Engineer: The target is an Apea-like HEPN domain-containing protein from Sphingobacteriaceae: MINWINQKLNVNLDPNGLESIKDFSLIWNIFERQVGGMRFTINTAEVSLSQNQFQQAEFQTCYDYFRNRYTGDAVALNRFEHLNFRPNDRQAYVRQVLEDPASSTANIVLALTIIVYRLRNNLFHGEKDMRFIDGQVDNFEQANAFLKTLLNYYP

The starting design is a 64-residue minibinder: MSEEERRERERRGRKAMNVLLISFMLELIAAIVGSGNTSVGAIDYIESLLRNIAELIELYENDN

Here is the predicted structure of the unmutated complex.
Amino acid sequence: MINWINQKLNVNLDPNGLESIKDFSLIWNIFERQVGGMRFTINTAEVSLSQNQFQQAEFQTCYDYFRNRYTGDAVALNRFEHLNFRPNDRQAYVRQVLEDPASSTANIVLALTIIVYRLRNNLFHGEKDMRFIDGQVDNFEQANAFLKTLLNYYP
Amino acid sequence: MSEEERRERERRGRKAMNVLLISFMLELIAAIVGSGNTSVGAIDYIESLLRNIAELIELYENDN
Repeated sequence: MINWINQKLNVNLDPNGLESIKDFSLIWNIFERQVGGMRFTINTAEVSLSQNQFQQAEFQTCYDYFRNRYTGDAVALNRFEHLNFRPNDRQAYVRQVLEDPASSTANIVLALTIIVYRLRNNLFHGEKDMRFIDGQVDNFEQANAFLKTLLNYYP
Repeated sequence: MSEEERRERERRGRKAMNVLLISFMLELIAAIVGSGNTSVGAIDYIESLLRNIAELIELYENDN
């Protein structure tokens, strides 16, 4: 199906990541409902997340993954810029939390939530060049794991 | 490939992804309805999926 679609429409959708993207698109909807009802906002999510006492060990693998992907050198900085933060998406906050391994657990969880939100928005709005979808399988696998872990704190 | 051809290929790719995401959400709605789950929680999730579908339709229509 996807290979025929790619050829017919002259596009480059990655068939190897589609299961994770399908899972993500459905898990995000569950998460969005939990944190604010109808529509995700960072402010609503921050309030909801602050009501939990998260165990940092449960989020450490995801935190290390995104730190490695988005900090350390110019290639990582370029990947971070391609999250395409809007003016109100707290880009400087997220960068600071990823760069500081001594960040509090609450800050880590919120920063990861914002990153996952940017992945959702980039998925919906599309990248200008579909090449960035080629590198996205691991991003969506980590995002799914993060959201599942986070949702276990909610009844 | 010219700049114009590259931009058109990318626009078609974005539209194809939008349609694919809509189909995933419609599959879940169909599964919930087919299960007979009429709880308030199930109806709320259907409403949320429909809002995301509407957003994707708007993005599809406005992607020039």

Analyst: Every structure and binding effect discussed here is predicted by computation rather than measured.

Engineer: Does R9L+L49M undermine what the starting design already does well?

Analyst: No, it is predicted to keep pace. In the binder's first helix, position 9 trades contact with target N10 for V11. In the second, methionine rests against target N29 as leucine does, while binder M17 loses target L13. The starting design remains the incumbent.

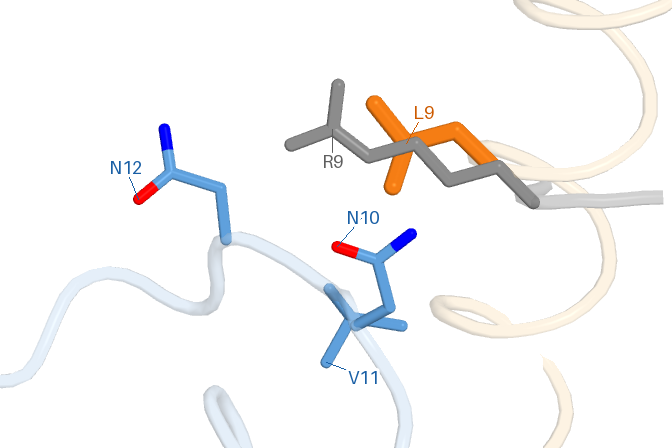
R9L is shown near target N10, V11 and N12, with the old side chain gray, the new one orange and target residues blue. Only one of the repeated predictions is pictured each time, with dashes for its possible hydrogen bonds; only those that persist from model to model count as bonds in the text.

Engineer: Does N18R+S48N compromise recognition of the target?

Analyst: No, predicted recognition improves greatly. In the first helix, binder N18 hydrogen-bonds to the backbone of target F124, and the longer arginine reaches that of H125 too. In the second, S48 only grazes the target, whereas asparagine's amide hydrogen-bonds to target N29 and E32 and leans on R33. Either change could be responsible, and both pass into the new incumbent.

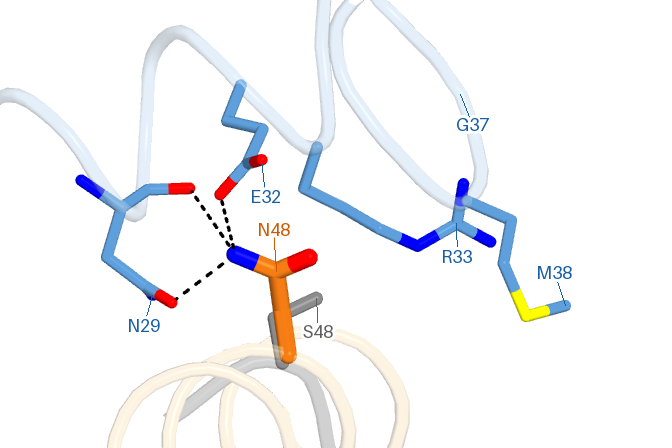
S48N is shown with target N29, E32 and R33.

Engineer: Assume L59N is introduced. Is binding predicted to drop?

Analyst: Yes, sharply. Binder L59, late in the second helix, lies against target F124 and H125. With asparagine there is no reliable pose from which to read contacts, but a small polar amide is probably a poor cover for those rings. Leucine stays.

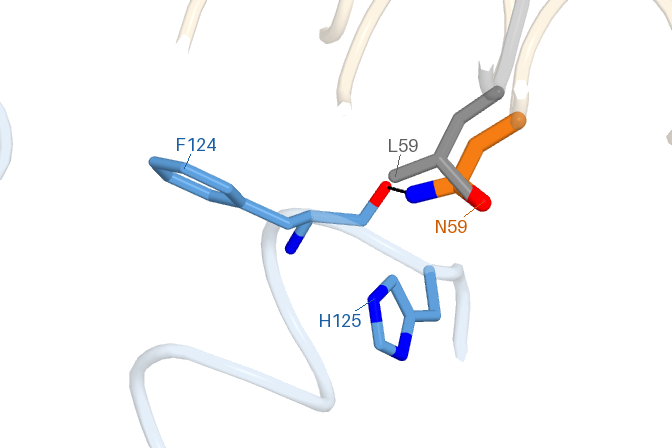
L59N is shown beside target F124 and H125.

Engineer: Rate N48S: helps, hurts, or neutral?

Analyst: It hurts predicted binding. Serine keeps a hydrogen bond to target N29, but gives up the bonds to that residue's backbone and to E32, along with the packing on R33. This isolates part of the earlier pair: asparagine contributes in its own right, likely through greater reach and an amide that both donates and accepts hydrogen bonds. The incumbent keeps it.

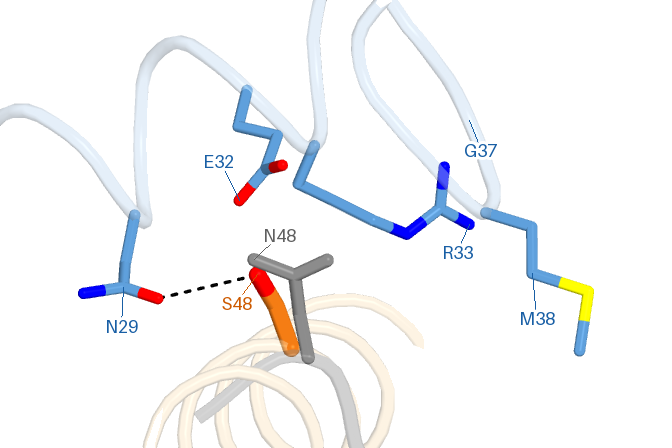
N48S is shown with target N29, E32 and R33.

Engineer: Give me a call on E55L: keep, cut, or indifferent?

Analyst: Cut; modelled binding worsens. Binder E55, in the second helix, forms a salt bridge with target R120 while touching F124. Leucine preserves the contact with the ring but cannot pair with arginine, which suggests that the charge matters even beside a hydrophobic patch.

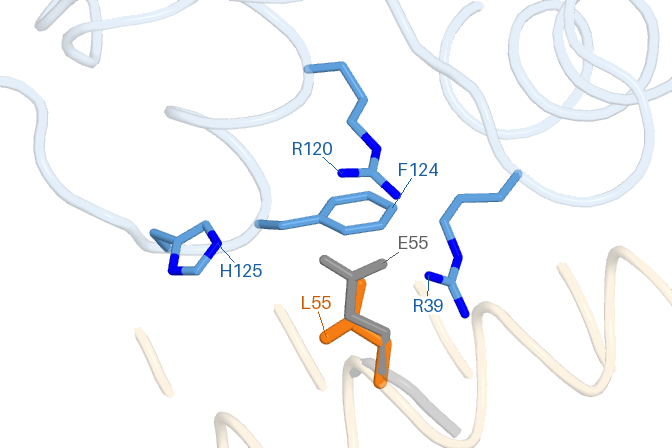
E55L is shown near target R120 and F124.

Engineer: Is binding gained or reduced with L20I+N48S?

Analyst: Greatly reduced, the predictions say. Binder L20, in the first helix, sits against target L18, while isoleucine, branching closer to the backbone, only brushes L13 and L18. Serine again loses target E32 and R33, and binder M25 comes away from target F124. The drop exceeds that of N48S alone, so L20I probably adds harm. Neither is kept.

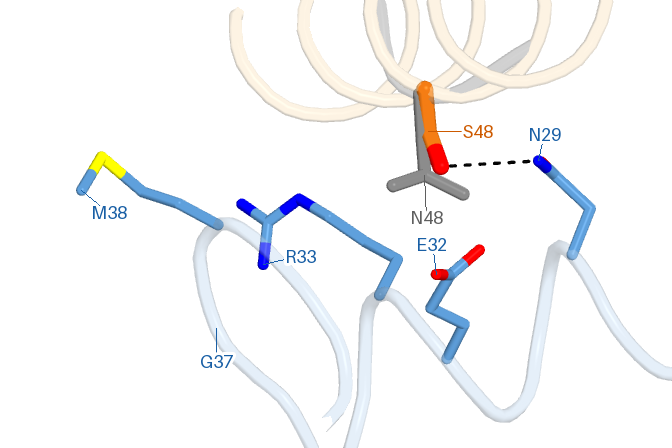
N48S is shown among target N29, E32, R33 and M38.

Engineer: Does M17L undermine the incumbent's hold on the target?

Analyst: Yes, it is predicted to. From the first helix, binder M17 nestles among target L13, I21 and L123. Leucine makes only glancing contact with target L18 and L123. Both side chains are hydrophobic, so methionine's length and flexibility seem to be what fits here, and it stays.

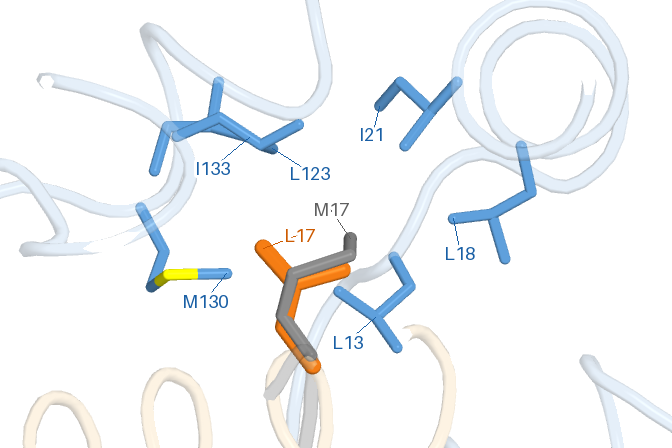
M17L is shown with target L13, L18, I21 and L123.

Engineer: Does L21Y compromise recognition?

Analyst: Yes, computed recognition suffers. Binder L21, a helical turn beyond M17, contacts target L123 and F124. Tyrosine keeps L123 and finds target I21 but leaves F124, and binder M17 loses both I21 and L123. The larger ring appears to crowd out its neighbor, so the incumbent stands.

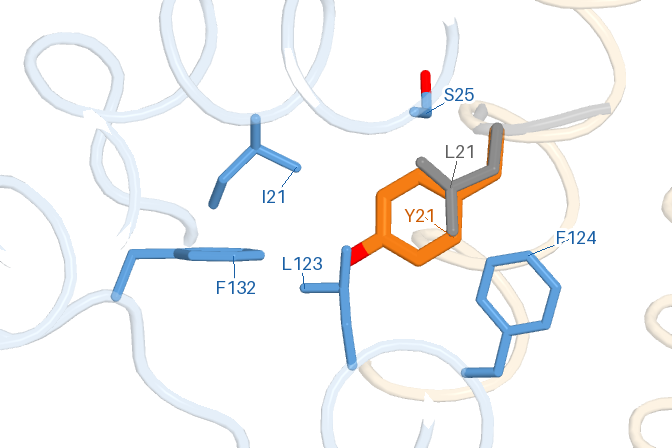
L21Y is shown with target I21, L123 and F124.

Engineer: Suppose A31K goes in. Is binding expected to fall?

Analyst: No, it is expected to rise, and this mutant becomes the incumbent. Neither alanine nor lysine at this first-helix position touches the target consistently. Elsewhere, binder Y45 gains a hydrogen bond to target Q34, but the local contacts do not explain the improvement.

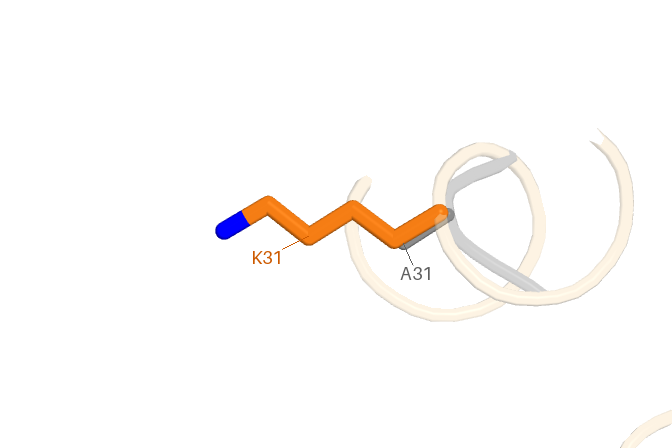
A31K is shown with no target residue close enough to draw.

Engineer: How does R18K+F24M rate: helpful, harmful, or neutral?

Analyst: Very harmful to predicted binding. Lysine lacks arginine's broad hydrogen-bonding head and loses the bonds to the backbone of target F124 and H125. Binder F24, also in the first helix, spans target L18 and K22, whereas methionine holds only K22. The salt bridge from binder E27 to target K22 disappears, as do the hydrogen bonds from binder R12 to target L9 and binder Y45 to target Q34. The blame cannot be divided, and both changes are dropped.

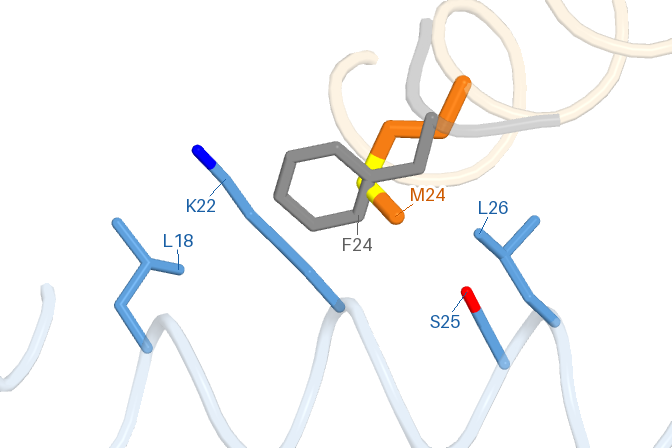
F24M is shown near target L18 and K22.

Engineer: What is the call on F24L: keep, cut, or indifferent?

Analyst: Cut; predicted binding is much worse. Like methionine, leucine touches target K22 but misses L18, and the E27 salt bridge and Y45 hydrogen bond vanish again. This time position 24 alone is responsible. The broad aromatic ring probably bridges the two target side chains and helps hold K22 where binder E27 can pair with it.

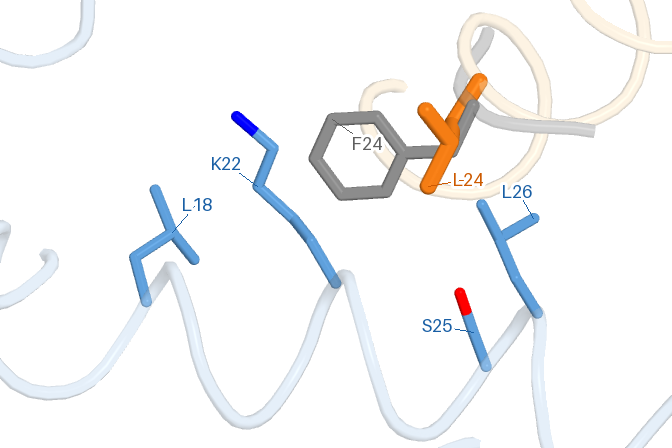
F24L is shown with target L18, K22, S25 and L26.

Engineer: With K31 now in place, is binding gained or reduced by N48S?

Analyst: Reduced again in the model. Here binder N48 hydrogen-bonds to target E32 and the backbone of N29, and rests on R33. Serine manages only a bond to N29. The preference for asparagine holds on this background, so it stays.

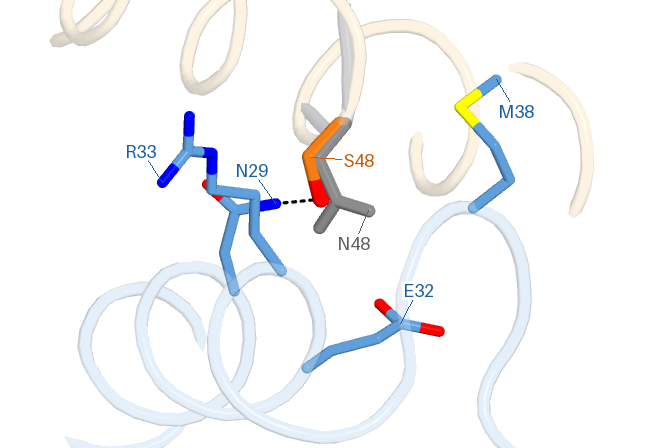
N48S is shown beside target N29, E32, R33 and M38.

Engineer: Does R14M undermine what the incumbent does well?

Analyst: Yes, severely, by prediction. Arginine and methionine at this first-helix position both lie against target G126, so the contacts do not account for the loss. Arginine's charge or polar tip may matter near that target loop, but that is conjecture. R14 is retained.

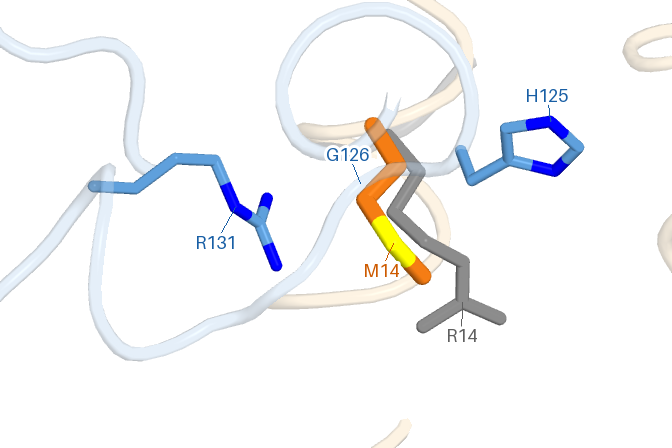
R14M is shown near target H125, G126 and R131.

Engineer: Is recognition compromised by L28E?

Analyst: No, it is predicted to improve, making this mutant the incumbent. Glutamate, in the first helix, rests on target L26 just as leucine does. Around it, binder M25 gains target S25, binder Y45 shifts from target R33 and Q34 toward N29, and binder R12 loses its bond to target L9. Binder K31 also ends up near the like-charged target K22. A negative charge might ease that repulsion, but the contacts give no clear cause.

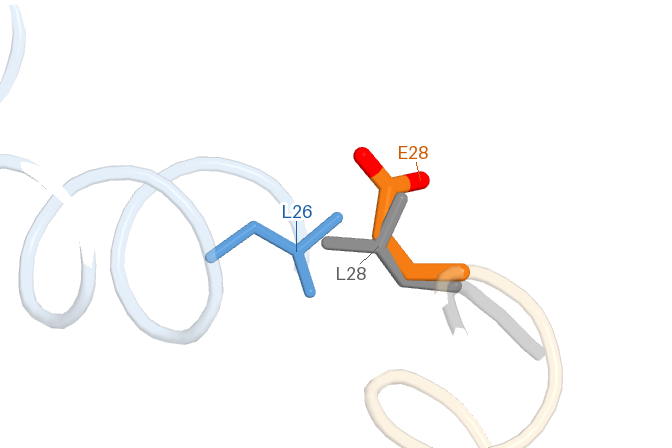
L28E is shown beside target L26.

Engineer: If Y45V is introduced, is binding predicted to drop?

Analyst: Yes, it is predicted to drop. Binder Y45, in the second helix, lies across target N29 and I30, while valine scarcely reaches I30. Binder R12 regains its bond to target L9, but that apparently cannot make up for the missing ring. Tyrosine stays.

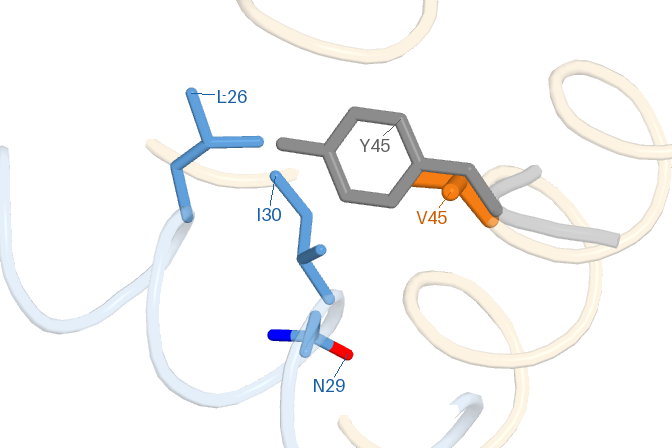
Y45V is shown with target L26, N29 and I30.

Engineer: Does R9K help, hurt, or come out neutral?

Analyst: About neutral for predicted binding. In this incumbent, binder R9 has no lasting contact, while lysine settles against target N10, V11 and N12, and binder R12 engages target L9 and N10. Extra contact need not bring a benefit. Together with the earlier leucine mutant, this suggests a tolerant position. The incumbent is unchanged.

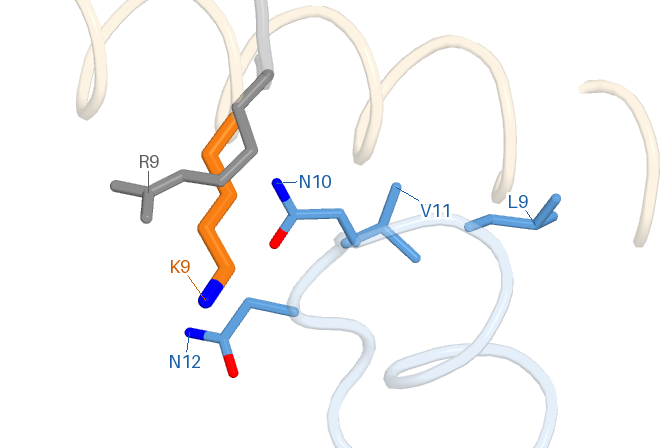
R9K is shown near target N10, V11 and N12.

Engineer: Keep, cut, or indifferent on E10R+L56K?

Analyst: Cut; computed binding is far worse, and the mutant has no dependable pose. In the incumbent, E10 in the first helix only skims target M130, while L56 in the second presses on target F124. Putting a charge against that hydrophobic ring is a plausible cause, but neither change is seen alone.

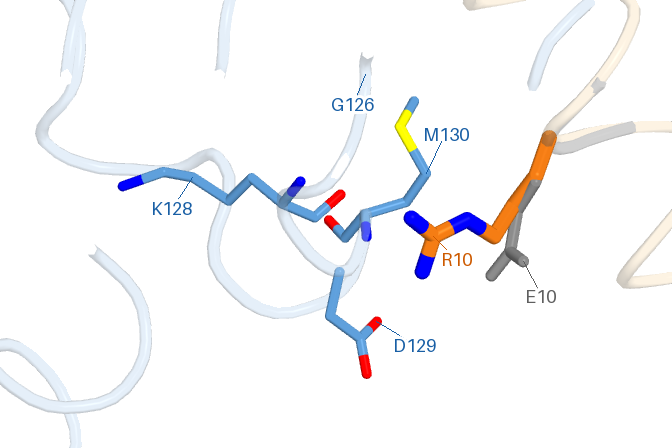
E10R is shown near target K128, D129 and M130, with the mutant overlaid on the incumbent's pose.

Engineer: Is binding gained or reduced with L49P?

Analyst: Reduced, as modelled. Binder L49 touches target N29 and hydrogen-bonds to it through the backbone. Proline keeps the touch but loses the bond, and binder Y45 swaps target N29 for Q34. Proline has no backbone NH and tends to distort helices, which may be why it fails where methionine, alongside R9L, is tolerated. Leucine stays.

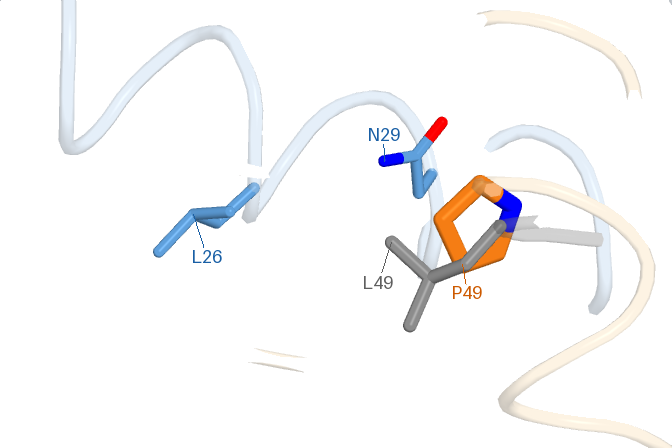
L49P is shown with target L26 and N29.

Engineer: Which design comes out best overall?

Analyst: The one carrying N18R+L28E+A31K+S48N, predicted to bind far better than the start, with a confidently modelled interface: MSEEERRERERRGRKAMRVLLISFMLEEIAKIVGSGNTSVGAIDYIENLLRNIAELIELYENDN

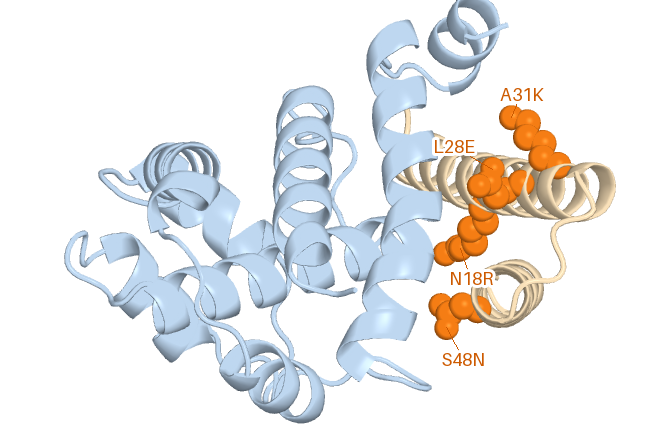
The final complex is shown with the target pale blue, the binder pale orange and the side chains that differ from the start as orange spheres.

Engineer: What does this target want from a binder?

Analyst: The predictions favor well-fitted hydrophobic side chains around target I21, L123 and F124: flexible methionine at binder position 17 and leucines at 21 and 59. Binder L56 also covers F124, though it changes only in a pair. Aromatic rings are preferred at binder 24, by target K22, and 45, across target N29 and I30.

Around those, they favor polar partners: asparagine at binder 48 for target N29 and E32, and glutamate at 55 for target R120. Arginine is preferred at 14, and at 18 it reaches the backbone of target F124 and H125, although its effect is never isolated. The final model also pairs binder E27 with target K22, D44 with target R33, and N52 with target N29, E32 and R120. Binder E28 and K31 help for unclear reasons, while position 9 looks permissive.

The predictions argue against shrinking the aromatics or N48, putting tyrosine at 21, removing the charge at 14 or 55, making 59 polar, and placing proline at 49. Even swaps between similar hydrophobic residues, as at 17 and probably 20, can cost predicted binding.